# Editing an antibody Fv against a SnoaL-like protein

The target is a SnoaL-like domain-containing protein from Actinomycetes.

Target sequence: MTAPARTDAPLGTAGPARPASWQVQAEVQDFYARQMRLLDEGRAEEWAETFTEDGVFAQNVKPEPWRGRAEIAARMRVGLDRLAARPVTRRHWLGMLIVDEGEEPGTWRCRFYALVFEVPDGGDPRPHLSAPGEDLLVRGEDGRLRIRHRLVEHDGAV

Starting Fv, with heavy chain (HC) and light chain (LC) each numbered sequentially: VH: QVQLVQSGAEVKKPGSSVKVSCKASGYTFSNYAINWVRQAPGQGLEWMGWIFAGKDLQYYNPKFKGRVTITADKSTSTAYMELSSLRSEDTAVYYCARLGESDALDYWGQGTTVTVSS VL: DIVMTQSPDSLAVSLGERATINCRSSQSLLDDSGKNYLEWYQQKPGQPPKLLIYKASNRASGVPDRFSGSGSGTDFTLTISSLQAEDVAVYYCFHNYSAPYTFGGGTKVEIK

Structure prediction before any mutation:
């Protein structure tokens, strides 16, 4: 059993958030892995269950964030159905995780890089999307992690 | 070069069915969706549905779902559209078109005129 | 369903003059990668439609550079900078953002 790593900085110092415990970091890695599998398999509604009911998904390439699980599911379903008409498969990778304690108990702030590859039928994998992102994760009363707020900022967007 | 060649004109009676073919050449048929679009005389274009043979997936415009069946034969690189319970308002030119890599209908068949005479 | 509204229904333009066709969608056609799923098609009498513009602003292969597309989200424009005799046709906007896919009502372009 190990304590989280801490700096020698005084308590209450404004600045970088403190790292989550190793157990939480491992849990977050597993959470993202399962979430990305749902997305890659076209399971929009199950993927949306990884957000809280009042969850927000913001992207710099959209004029408005998607608000609430129902809208998030419906909007993602549209995108996945559009992809189904095309001769490609996608692979979503979330990595380079920085998982810090959030401001409220049972919350965490996770920063990540998102990479998405497209694999054309009969072709080589190619980069489709690169984006840094940040999640506010919360633990629900059922003990499960969910995303309350996701921000993704697509590289190269104008 | 990509070609979509459709079956010839049809004259049908109300209540019958018509099956239009669309034979693809010049590309790997199973890797692209074939869309069906119709145009009544003097009217605009109306999307009917698509089939992606390689994924074994179809999608129908709900307006036609009860009457339209879209199929494909990968061994002959041919898509089919069958419209049942024909009415006079189904008189139209029926087109097939490929959804290409640009996410647009980049190649079109020549059209098949279906006339439903009362 | 996404409704596509074109204006005008028809227009007459003198040879060599600018023609402008507008298309408005009832919902945004912009995806999360910044692409607009809006296309323009040209249809001459007795012929199938021909793709002119894809992703709102990209000319398809072989399309003369007098044709240009612009706009984003819900408002799009097809411009023919110098109308030629062979440009007499009906022009349609179309989306494949989400099924069912729909066309605009068409705009008939004539030489005055």

All structures and binding outcomes here are computed predictions, and none has been measured.

## Trial 1: LC N96D + Y97F

In CDR-L3, LC Asn96 only grazes the target's Arg82, while LC Tyr97 rests on target Val78 and Arg82 and hydrogen-bonds to that arginine through its backbone. The N96D + Y97F variant is predicted to bind about as tightly as the starting design, which remains the current lead.

LC Phe97 keeps the tyrosine's contacts, suggesting that the hydroxyl is dispensable. LC Asp96 forms a salt bridge with target Arg86, yet the pair brings no net gain.

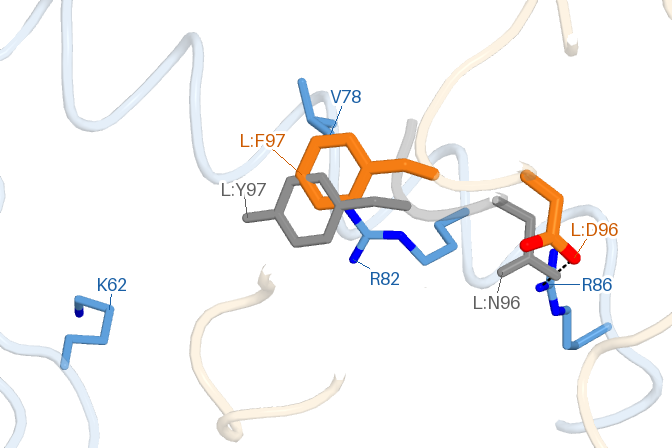
LC N96D + Y97F beside target Val78, Arg82 and Arg86, with old side chains in gray, new ones in orange and target residues in blue. In every panel, a dashed line is a polar contact in that particular model; the discussion ignores those that don't recur across predictions.

## Trial 2: HC D103E + LC Y37F + Y97D

HC Asp103, in CDR-H3, makes a salt bridge with target Arg86. LC Tyr37, in CDR-L1, and LC Tyr97 both lie against target Arg82. Given these edits, binding is expected to be greatly diminished, and the lead stands.

The variant cannot be placed reliably on the target. Trading the ring at LC 97 for a small carboxylate may cost packing, though the longer acid or the missing hydroxyl could also matter.

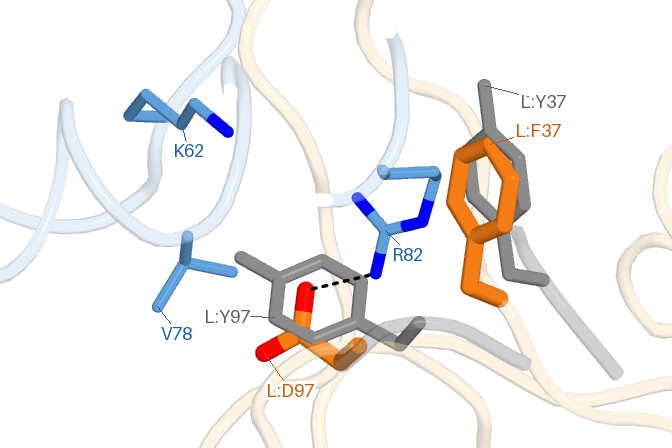
LC Y37F + Y97D near target Lys62, Val78 and Arg82.

## Trial 3: HC F52Y + LC Y97K

HC Phe52, in CDR-H2, covers target Ala85, Arg86 and Pro87, where a helix runs into a loop. LC Tyr97 sits against that helix. Together, the edits likely make a far poorer binder than the current lead and are dropped.

No dependable pose emerges. Lysine would put a positive charge beside target Arg82, and the added hydroxyl at HC 52 might fit poorly on a largely nonpolar patch.

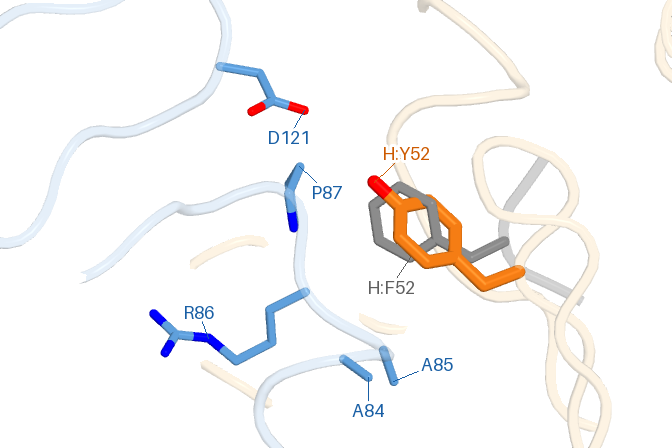
HC F52Y with target Ala84, Ala85, Arg86 and Pro87.

## Trial 4: HC N31D + L99M

HC Asn31, in CDR-H1, brushes target Pro87 and Asp121, and HC Leu99, in CDR-H3, leans on target Ala85. The modelled binding of this variant is much weaker than the current lead's, so neither edit stays.

The binding geometry is uncertain. An aspartate might repel target Asp121, and flexible methionine might fill leucine's space less well.

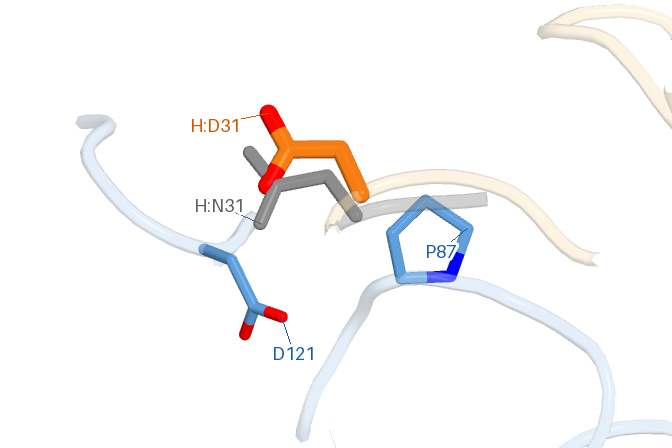
HC N31D laid onto the earlier design's pose, near target Pro87 and Asp121.

## Trial 5: HC N31K + LC Y37D + N96D

HC Asn31 lies at the edge of target Pro87 and Asp121. LC Tyr37 presses on target Arg82, which LC Asn96 just reaches. With these edits, the binder is predicted to hold the target less tightly, and the lead is unchanged.

Each new charge looks complementary on paper, but the complex has no trustworthy pose. Since N96D was tolerated in trial 1, suspicion falls on the lysine or the loss of the LC Tyr37 ring.

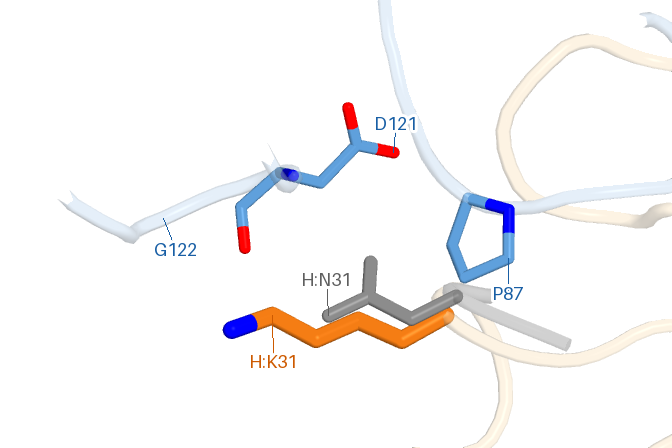
HC N31K superimposed on the earlier design's pose, by target Pro87, Asp121 and Gly122.

## Trial 6: LC N96T + Y101W

Both CDR-L3 residues make only glancing contact, LC Asn96 with target Arg82 and LC Tyr101 with target Ala85. The resulting complex is predicted to be much tighter, and this variant becomes the current lead.

LC Thr96 hydrogen-bonds to target Arg86, and the larger ring of LC Trp101 packs against Ala85. HC Leu99 and LC Tyr37 now also reach Arg86, and LC Asp32 meets target Val61, although LC Tyr97 lets go of Val78. The pair probably seats the end of the helix more snugly between the chains, but their shares cannot be separated.

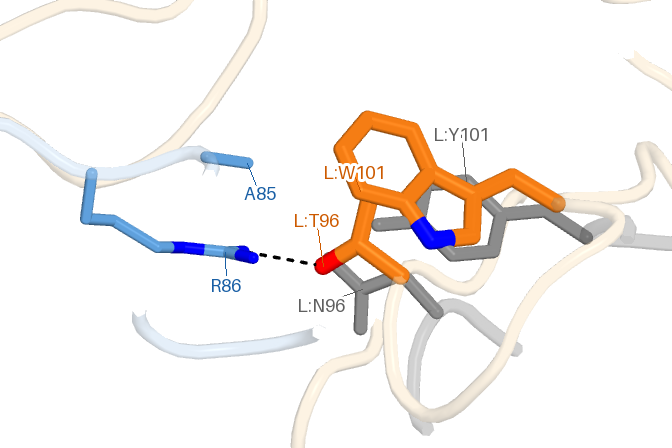
LC N96T + Y101W with target Ala85 and Arg86.

## Trial 7: HC N31R + Y32L

In CDR-H1, HC Asn31 skims target Pro87 and Asp121, while HC Tyr32 rests on Pro87. Given N31R + Y32L, binding is expected to improve, and both edits join the lead.

HC Leu32 preserves the proline contact without a ring. HC Arg31 hydrogen-bonds to the backbone of target Asp121, so any benefit from it may owe more to reach and hydrogen bonding than to charge pairing.

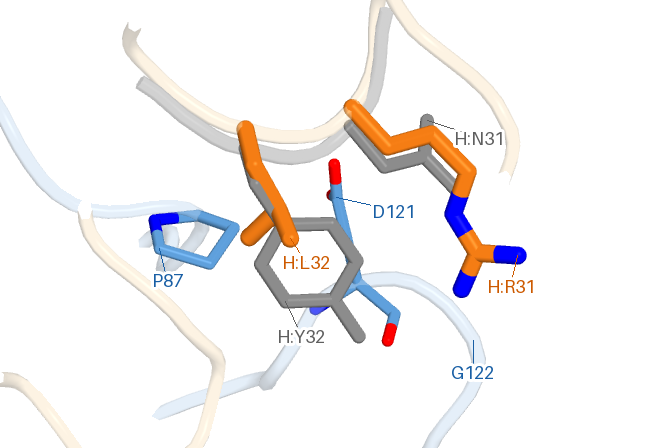
HC N31R + Y32L facing target Pro87, Asp121 and Gly122.

## Trial 8: HC D103Q + LC Y37R

HC Asp103 pairs with target Arg86, and LC Tyr37 now lies against both Arg82 and Arg86. This variant is likely a much poorer binder than the current lead and is set aside.

HC Gln103 still touches Arg86 but cannot form the salt bridge, and LC Arg37 brings a like charge close to Arg82. Arg86 also loses HC Leu99 and its hydrogen bond to LC Thr96. Removing an acid and adding a base probably both work against this arginine-rich surface.

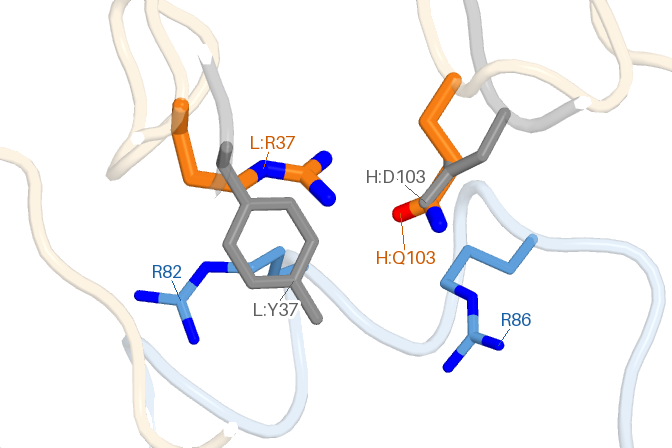
HC D103Q + LC Y37R around target Arg82 and Arg86.

## Trial 9: HC L57G + L99Y

HC Leu57, in CDR-H2, lightly touches target Ala84, and HC Leu99 nestles against target Ala85 and Arg86. Computed binding falls below the current lead's, so the edits are discarded.

HC Gly57 makes no stable contact, and HC Tyr99 keeps only Ala85. LC Tyr37 loses its packing on Arg86 and LC Thr96 its hydrogen bond, while one HC Lys55 hydrogen bond shifts from target Ala84 to Val88. The bulky ring may nudge Arg86 out of place, though glycine could also loosen CDR-H2.

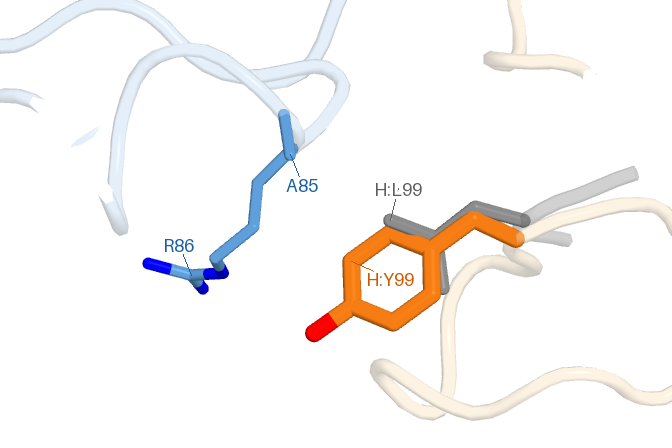
HC L99Y next to target Ala85 and Arg86.

## Trial 10: LC D32N + Y97M

LC Asp32, in CDR-L1, touches target Val61 and forms a salt bridge with target Lys62. LC Tyr97 holds target Arg82 through packing and a backbone hydrogen bond. With D32N + Y97M, the binder is predicted to grip far less tightly, leaving the lead in place.

The prediction settles on no clear pose. The variant gives up both a charge and a flat aromatic face, and this trial alone cannot say which matters.

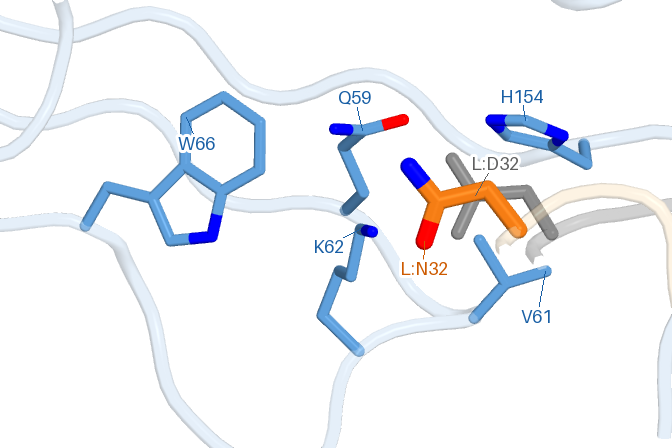
LC D32N laid onto the earlier design's pose, near target Gln59, Val61, Lys62 and His154.

## Trial 11: HC K55I + L99Y + LC S98E

HC Lys55, in CDR-H2, hydrogen-bonds to the backbone of target Ala84 and Arg86. HC Leu99 contacts Ala85 and Arg86, and LC Ser98, in CDR-L3, grazes target Val78. The complex is predicted to be far weaker than the current lead's, and nothing is kept.

Its arrangement is unresolved. Isoleucine's side chain cannot donate lysine's hydrogen bonds, glutamate would place a charge near a valine, and L99Y already featured in a setback. Any of these could contribute.

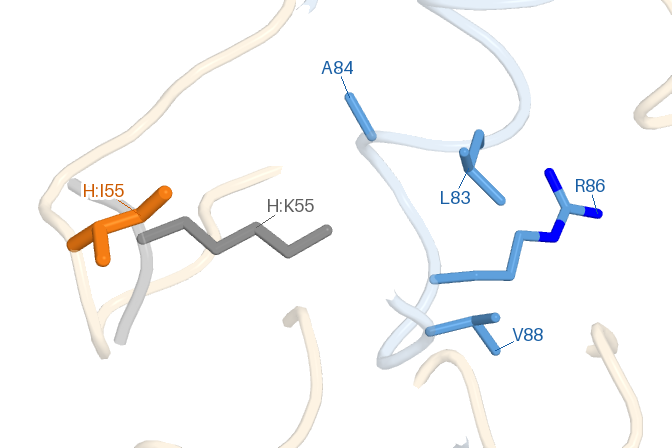
HC K55I overlaid on the earlier design's pose, beside target Leu83, Ala84, Arg86 and Val88.

## Trial 12: HC W50L + LC D32N + S98A

HC Trp50, in CDR-H2, lies over target Ala84 and Ala85. LC Asp32 engages target Val61 and Lys62, and LC Ser98 brushes target Val78. Given these edits, binding is expected to strengthen, and all three enter the lead.

LC Asn32 exchanges the salt bridge for hydrogen bonds to target Gln59 and Lys62, and packs against Val61, Leu129 and His154. A neutral amide, able to donate and accept hydrogen bonds, plausibly suits this mixed patch. Its presence here also points to Y97M as the likelier problem in trial 10.

HC Leu50 and LC Ala98 make only faint contact. However, HC Leu57 now settles on Ala84, HC Tyr59 bonds to the backbone of target Asp81, and LC Thr96 adds a backbone hydrogen bond to Arg86. Removing the tryptophan may allow this closer approach, though no edit can be credited alone.

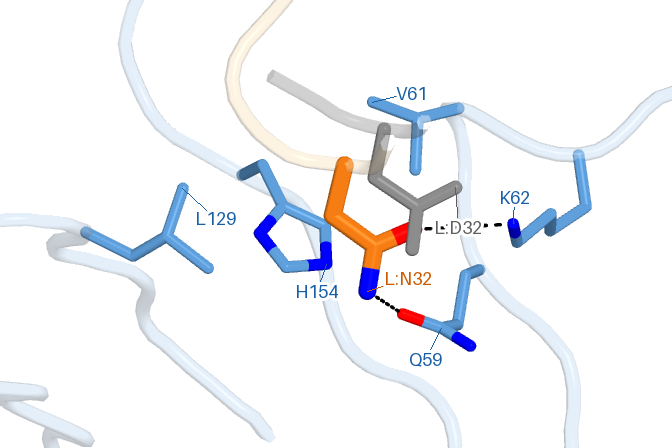
LC D32N among target Gln59, Val61, Lys62, Leu129 and His154.

## Trial 13: HC R31E + LC T96Y

HC Arg31 bonds to the backbone of target Asp121, and LC Thr96 holds target Arg86 through both side chain and backbone. The pair likely yields a far poorer binder than the current lead and is not retained.

HC Glu31 loses that bond and merely skims target Pro87. LC Tyr96 leaves Arg86 to pack on Arg82 and bond to its backbone. HC Leu99 also loses Arg86, and LC Asn32 loses Gln59 and Val61. New contacts at target Val78 and Lys62 apparently cannot compensate, perhaps because the large ring shifts the fit.

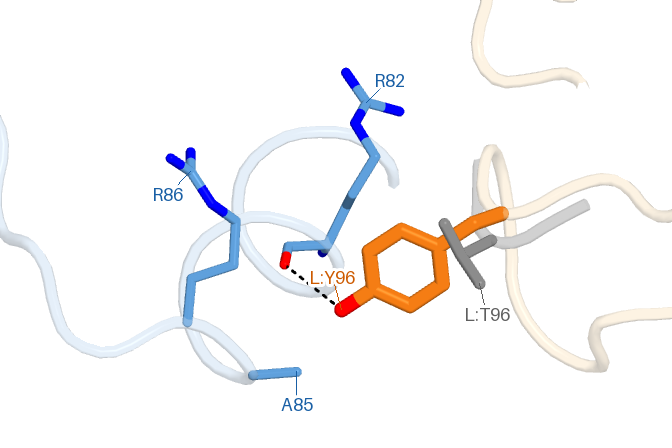
LC T96Y with target Arg82, Ala85 and Arg86.

## Trial 14: HC L50Y + L99F + LC Y37F

HC Leu50 just reaches target Ala85, HC Leu99 rests on target Arg86, and LC Tyr37 spans Arg82 and Arg86. Modelled binding is much weaker than the current lead's, which stands.

No reliable pose is available to explain the result. Crowding at HC 99 or the missing hydroxyl at LC 37 are candidates. Size alone is a less convincing objection at HC 50, which accommodated tryptophan earlier.

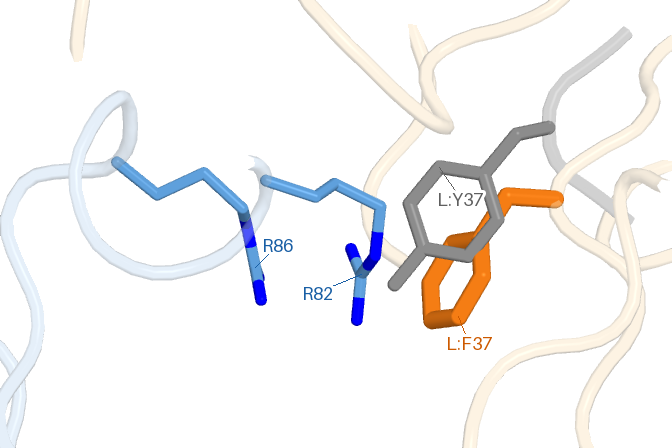
LC Y37F beside target Arg82 and Arg86.

## The final design and what the target wants

The best design comes from trial 12 and carries HC N31R + Y32L + W50L and LC D32N + N96T + S98A + Y101W. It is predicted to bind far better than the starting Fv, with a confidently modelled interface.

Final sequences: VH: QVQLVQSGAEVKKPGSSVKVSCKASGYTFSRLAINWVRQAPGQGLEWMGLIFAGKDLQYYNPKFKGRVTITADKSTSTAYMELSSLRSEDTAVYYCARLGESDALDYWGQGTTVTVSS VL: DIVMTQSPDSLAVSLGERATINCRSSQSLLDNSGKNYLEWYQQKPGQPPKLLIYKASNRASGVPDRFSGSGSGTDFTLTISSLQAEDVAVYYCFHTYAAPWTFGGGTKVEIK

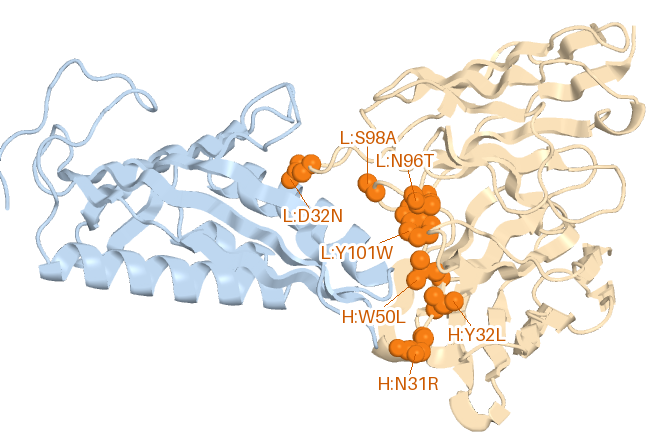
The whole final complex, with the target in pale blue, the binder in pale orange and side chains that differ from the start as orange spheres.

The predictions favor a binder that wraps the target's helix end and following loop, from Asp81 to Pro87. Target Arg86 is central, and is best served by an acid at HC 103, a small hydrogen-bonding threonine at LC 96 and leucine at HC 99. Target Arg82 favors aromatic neighbors: tyrosine at LC 37, and tyrosine or phenylalanine at LC 97. Target Ala84, Ala85 and Pro87 suit nonpolar cover from HC Leu32, Phe52 and Leu57 and LC Trp101.

Around this core, the favored polar contacts are HC Lys55 to the backbone of target Ala84 and Arg86, HC Tyr59 to Asp81, HC Arg31 to the Asp121 backbone, and LC Asn32 to Gln59 and Lys62.

The predictions argue against positive charge beside target Arg82, bulky rings at HC 99 or LC 96, acids at HC 31, and replacing LC Tyr37 or the ring at LC 97. Every trial combined edits, so these preferences are inferred from patterns and are not isolated effects.